Target, a nucleotidyltransferase domain-containing protein from Chloroflexota: MHKDLRRHKLEEREVKLLLERMAGVLREIPGLIAAVLYGSVAEGLPFRDVDVALVVDRRVHPPDRDWELVNRVADRLEAGIPFPPDVHVVNDAPVALRYNVTKGKPFLVRDREAWYAFMERAWDMYFDFAPFARRYLEEMAGER

Starting minibinder: MTERERVEALVVELARLIRDNGRDPSGAEPLVDVATPEQLERVIAVRRVKDAARAAREGREPR

Folding the sequences together gives this model.
């Protein structure tokens, strides 16, 4: 029998407290450009997991060691917040995920210029992608 | 002016920058519902620097 995870829903003030708590938990981890709450909880929807995106300084965190960083962040968050974390490094994530992260709630921003550069790049890539995505959906629906 | 009006004006400006680079600006429209004025202002500033750098590499003078 598979155990179902409980769904949670937070009010705006509870989301604010969650963001502050996560910022405190991650404050001492070096090389984070930004940490972003995204997904269902950031959208005010019922959720099982807390989705956390990390934008990292690649001079500190090379890509082949992302699994170590993700595990460390997940462990810290599991100890510090009452919900299961789902942690991703998003520097090289697919277009749709990067765009989705820009719609989230940044709760730790250490390098504002690098963060806004990440947002600009994610939006730029998404704008090239969006016309193809619209056309693909129209073709699946039989529209031209 | 309201925050919504600021966001709409900034999305129009971003769309103009996209169009000036020969690309389809329609992908920017949803930003009216997700981005703050500060985010848009900062991203527009980043984009203007990026566009100017590209123009310089291609032998065009930046404006």
């Amino acid at each position: 029998m598979h155990k179902d995870l409980r769904r949670h829903k937070l009010e705006e003030r509870e989301v604010k407290l969650l963001l502050e708590r996560m910022a405190g938990v991650l404050r001492e981890i070096p090389g984070l450009i930004a940490a972003v709450l995204y997904g269902s909880v950031a959208e005010g929807l019922p959720f099982r997991d807390v989705d956390v995106a990390l934008v990292v300084d690649r001079r500190v965190h090379p890509p082949d060691r992302d699994w170590e960083l993700v595990n460390r962040v997940a462990d810290r968050l599991e100890a510090g917040i009452p919900f299961p974390p789902d942690v991703h490094v998003v520097n090289d994530a697919p277009v749709a995920l990067r765009y989705n992260v820009t719609k989230g709630k940044p709760f730790l921003v250490r390098d504002r210029e690098a963060w806004y550069a990440f947002m600009e790049r994610a939006w730029d890539m998404y704008f090239d992608f969006a016309p193809f995505a619209r056309r693909y959906l129209e073709e699946m629906a039989g529209e031209r | 002016m309201t925050e919504r009006e600021r966001v709409e004006a900034l999305v129009v400006e971003l769309a103009r920058l996209i169009r000036d680079n020969g690309r389809d600006p329609s992908g920017a429209e949803p930003l009216v519902d997700v981005a703050t004025p500060e985010q848009l202002e900062r991203v527009i500033a980043v984009r203007r620097v990026k566009d100017a750098a590209r123009a310089a590499r291609e032998g065009r003078e930046p404006r």

The site is a mostly helical face of the target, where the aromatic rings of Tyr99, Tyr116, Trp123 and Phe127 lie among charged residues, including Lys103, Glu120, Asp124 and Asp128. All structures and binding effects here come from computation rather than measurement. Each variant makes one swap in the working design, the best binder so far, and is compared with it.

The first variant changes glutamine 39 to isoleucine. Gln39, in the binder's third helix, rests against the target's Met119. Following this swap, the binder is predicted to bind much more weakly. No reliable bound arrangement emerges, so there are no new contacts to read. Isoleucine branches close to the backbone and lacks glutamine's polar tip, and either difference could matter.

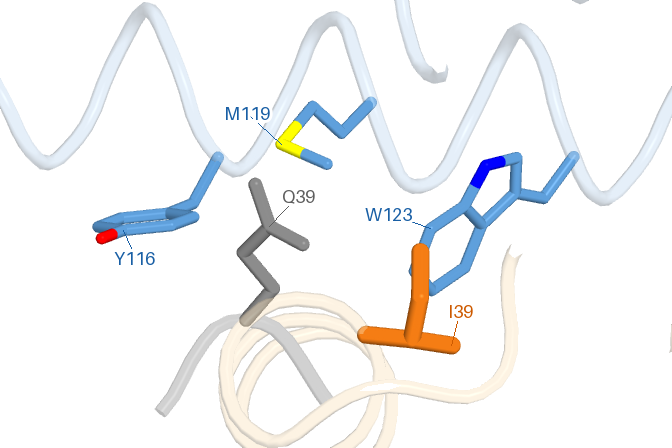
Glutamine 39 to isoleucine near target Tyr116, Met119 and Trp123, with the old side chain gray, the new one orange and target residues blue. Only one of the repeated predictions is pictured each time, with dashes for its possible hydrogen bonds; the text follows the consensus of the predictions, so the two can differ.

Isoleucine 18 to aspartate alters a first-helix residue that packs against the target's Phe127. The swap sharply reduces predicted affinity, and the binder finds no convincing position on the target. A small charged group is probably a poor replacement for hydrocarbon beside an aromatic ring.

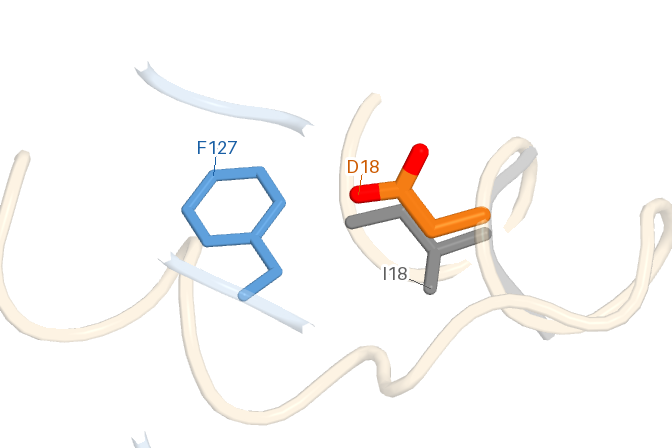
Isoleucine 18 to aspartate, with target Phe127.

Leucine 31, in the binder's second helix, touches the target's Tyr99, Trp123 and Phe127, and the next variant makes it phenylalanine. As I read the prediction, this is a large loss for binding. The complex becomes uncertain. Both side chains are hydrophobic, so shape is the likely problem: a rigid ring may not fit where leucine nestles among the target's rings.

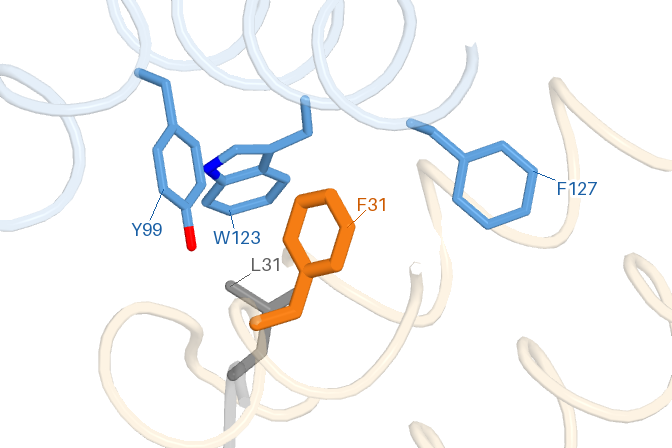
Leucine 31 to phenylalanine, with target Tyr99, Trp123 and Phe127.

Alanine 28 to glycine removes a second-helix methyl group that lies against the target's Phe127. Modelled binding is severely impaired, with no dependable placement of the binder. Glycine gives up that packing and tends to loosen helices, and either effect could be responsible.

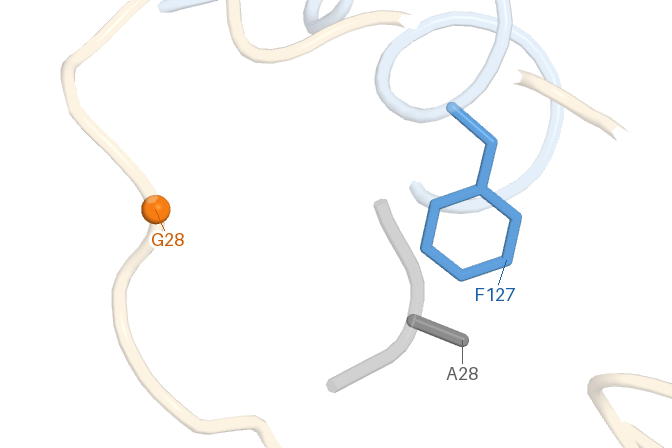
Alanine 28 to glycine, with target Phe127.

Alanine 35 to glycine makes the same change in the loop after the second helix, where the methyl meets the target's Trp123. It renders the binder far less sticky in the model, which cannot settle on a complex. Even this small side chain may matter, by covering part of the tryptophan or by restraining the loop.

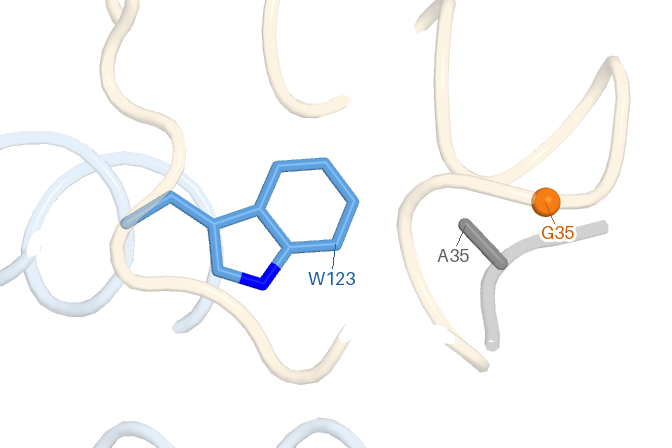
Alanine 35 to glycine, with target Trp123.

Glutamine 39 to leucine returns to the binder residue beside the target's Met119. With this swap, binding is expected to be much weaker, and no trustworthy arrangement appears. Leucine suits helices well, so isoleucine's branching cannot be the whole explanation at this position. Both swaps remove the amide, which suggests that its polarity is useful here.

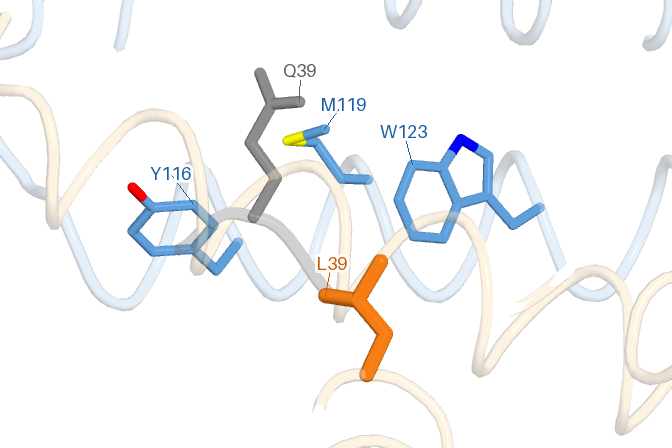
Glutamine 39 to leucine, near target Tyr116, Met119 and Trp123.

Alanine 28 to valine enlarges the binder's small contact with the target's Phe127. The swap is about neutral for predicted affinity. Valine packs against the same ring, so the position seems to accept a little more bulk without rewarding it, though it does poorly with no side chain. The working design keeps alanine.

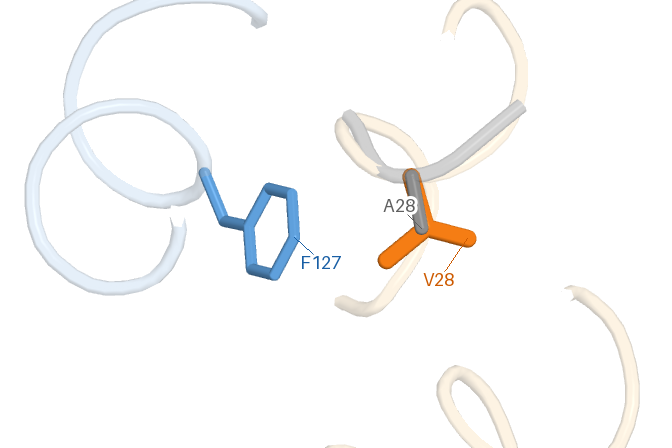
Alanine 28 to valine, with target Phe127.

Arginine 47 to glutamate reverses a charge in the third helix. Arg47 lies against the target's Glu120 and forms salt bridges with it and with Asp124. I read the computed result as a major loss for binding. The binder has no well-defined position, plausibly because attraction to this acidic patch has become repulsion.

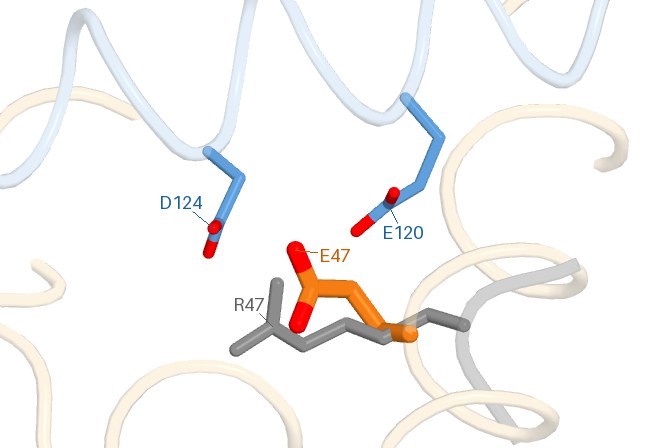
Arginine 47 to glutamate, with target Glu120 and Asp124.

Glutamate 38 to aspartate shortens a third-helix side chain that pairs with the target's Arg112. Predicted binding is impaired, though less drastically than with the charge reversal. Asp38 loses the salt bridge and only grazes the target's Tyr116. The charge is the same, but aspartate apparently cannot reach the arginine.

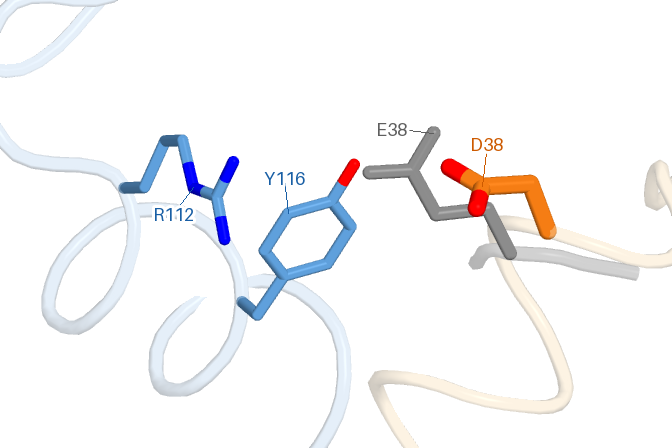
Glutamate 38 to aspartate, with target Arg112 and Tyr116.

Leucine 40 to alanine trims a third-helix residue that sits against the target's Trp123. The modelled binder becomes far less sticky and has no credible placement. A methyl is probably too small to replace leucine's packing, whether against the tryptophan or within the binder.

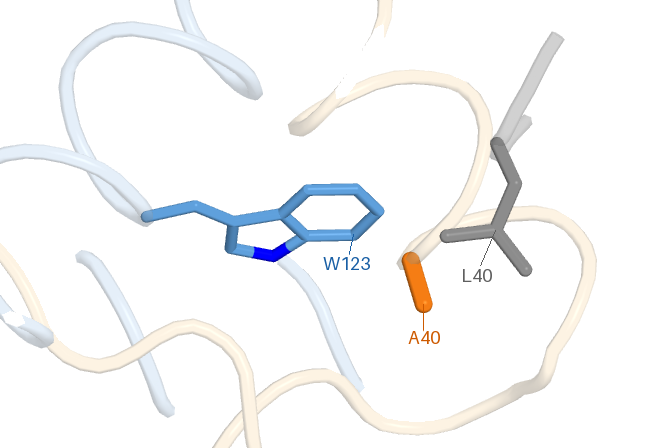
Leucine 40 to alanine, with target Trp123.

Leucine 40 to histidine puts a polar ring at that same contact with the target's Trp123. Again the binder is predicted to bind much more weakly, and the complex is unresolved. Taken with alanine, this suggests that the position needs both bulk and hydrophobic character. The working design is still the starting sequence.

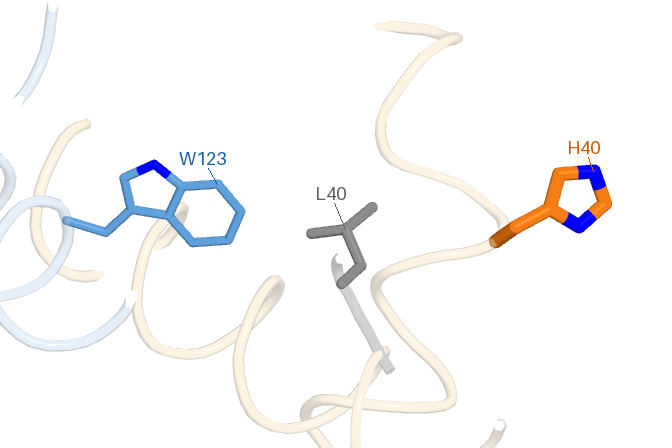
Leucine 40 to histidine, with target Trp123.

Arginine 23 to tyrosine changes the loop after the binder's first helix. Arg23 forms salt bridges with the target's Asp124 and Asp128, and a hydrogen bond to the backbone of Asp124. The swap greatly enhances predicted affinity, and this variant becomes the working design. Tyr23 packs against Asp128, and the whole binder shifts. Its Gly27 gains a backbone hydrogen bond to the target's Tyr99, and its Pro30 meets the target's Lys103. Binder Gln39 moves from Met119 to Tyr116, Leu40 leaves Trp123, and Arg42 escapes the like charge of the target's Arg112. The benefit probably comes from this broader reseating, which seems to outweigh the lost salt bridges.

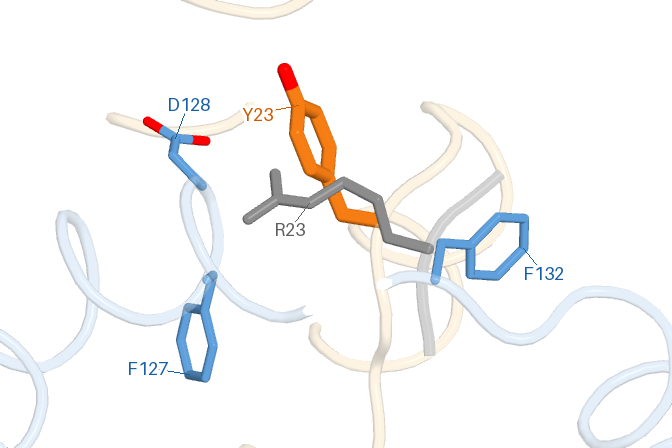
Arginine 23 to tyrosine, overlaid near target Phe127, Asp128 and Phe132.

With Tyr23 in place, glycine 22 to aspartate alters the neighboring loop residue, which just brushes the target's Phe132. To my eye, the prediction is a heavy loss for binding. No reliable complex results. So faint a contact explains little, but the loop may need a backbone turn that glycine makes easily, or may not tolerate a negative charge.

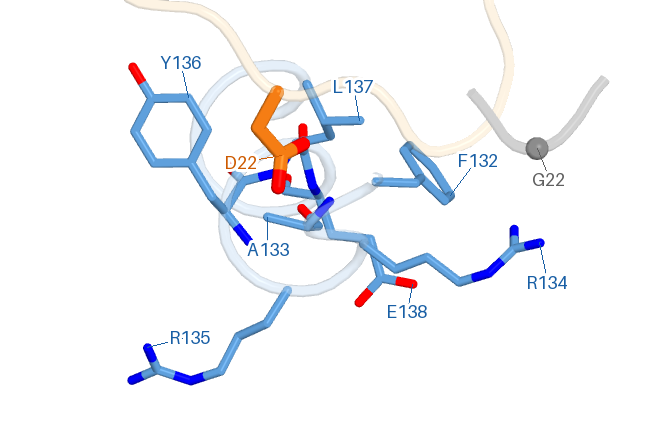
Glycine 22 to aspartate, near the target stretch from Phe132 to Glu138.

Proline 25 to methionine changes a residue in the same loop that has no lasting contact with the target. Computed binding is badly impaired, and the binder's placement becomes uncertain. Contacts do not explain this. Proline's rigidity may hold the loop in a useful shape.

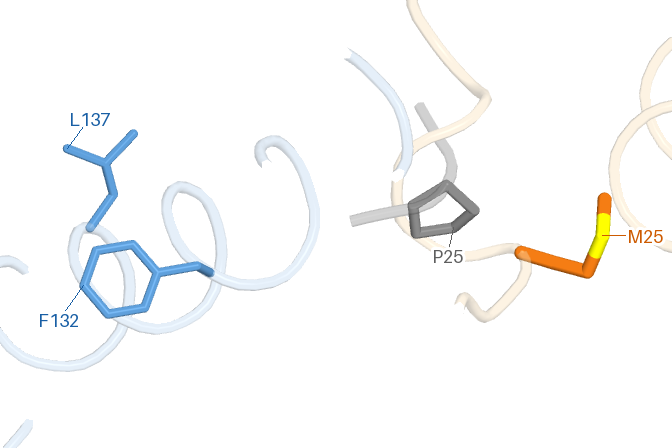
Proline 25 to methionine, near target Phe132 and Leu137.

Isoleucine 18 to methionine revisits the first-helix contact with the target's Phe127. It makes the binder stickier in the model, and Met18 joins Tyr23 in the working design. Methionine still packs against the ring, while the binder's Ala28 no longer does. A longer, more flexible side chain may fit Phe127 better while keeping the hydrophobic character that aspartate lacks.

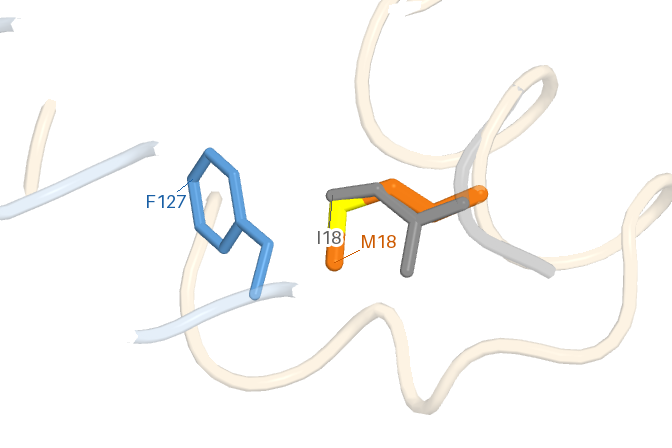
Isoleucine 18 to methionine, overlaid beside target Phe127.

Arginine 54 to lysine alters a third-helix residue with no persistent target contact. Following the swap, the binder is predicted to bind about as strongly as before. Lysine also stays clear of the target and keeps the charge, so little change makes sense. Arg54 remains.

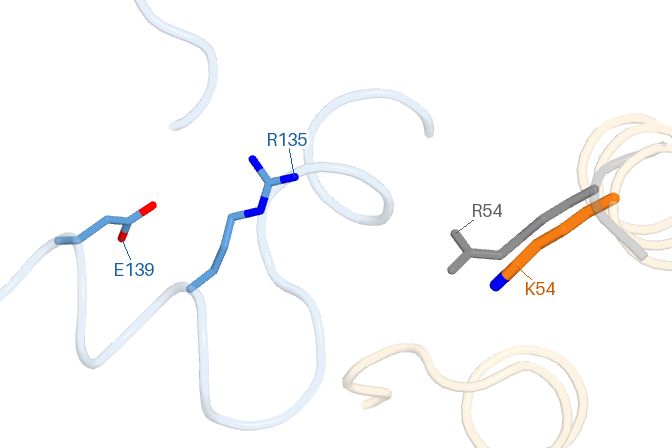
Arginine 54 to lysine, near target Arg135 and Glu139.

The best design overall carries arginine 23 to tyrosine and isoleucine 18 to methionine. It is predicted to bind far better than the start, with a confidently modelled interface.

Final minibinder: MTERERVEALVVELARLMRDNGYDPSGAEPLVDVATPEQLERVIAVRRVKDAARAAREGREPR

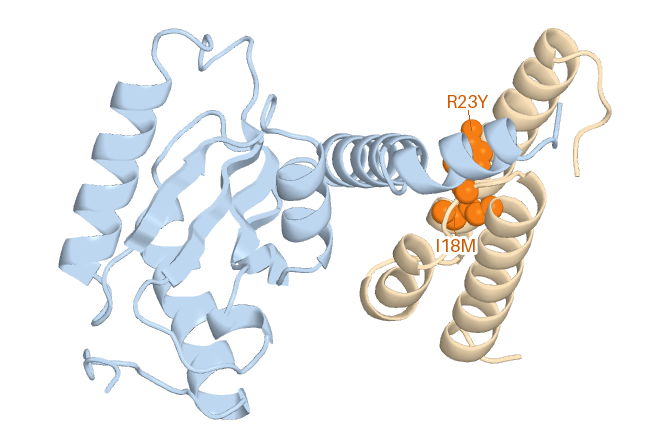
The whole final complex, with the target pale blue, the binder pale orange and the side chains that differ from the start as orange spheres.

The predictions favor well-fitted hydrophobic side chains over the target's aromatic rings. Binder Leu14 and Met18 cover Phe127, while Leu31, Ala35 and Val43 cover Trp123. Nearby, binder Pro30 and Val34 meet Lys103, and the Gly27 backbone bonds to Tyr99. At position 23, tyrosine against Asp128 is preferred to arginine despite the acidic surroundings.

Elsewhere, the target's acidic residues are met by long polar or positive side chains. In the final model, binder Gln39 hydrogen-bonds to Glu120, Arg42 forms a salt bridge with it, and Arg47 and Lys50 pair with Asp124 and Asp128.

The predictions argue against acids at binder positions 18, 22 and 47, glycine at 28 or 35, phenylalanine at 31, hydrophobic replacements for Gln39, a shorter acid at 38, and a small or polar residue at 40. Most of these are tested only before the binder shifts, and Ala28, Glu38 and Leu40 are outside the final interface, so those lessons may not transfer fully. In the shifted arrangement, the predictions favor keeping Gly22 and Pro25, although they have little or no contact with the target.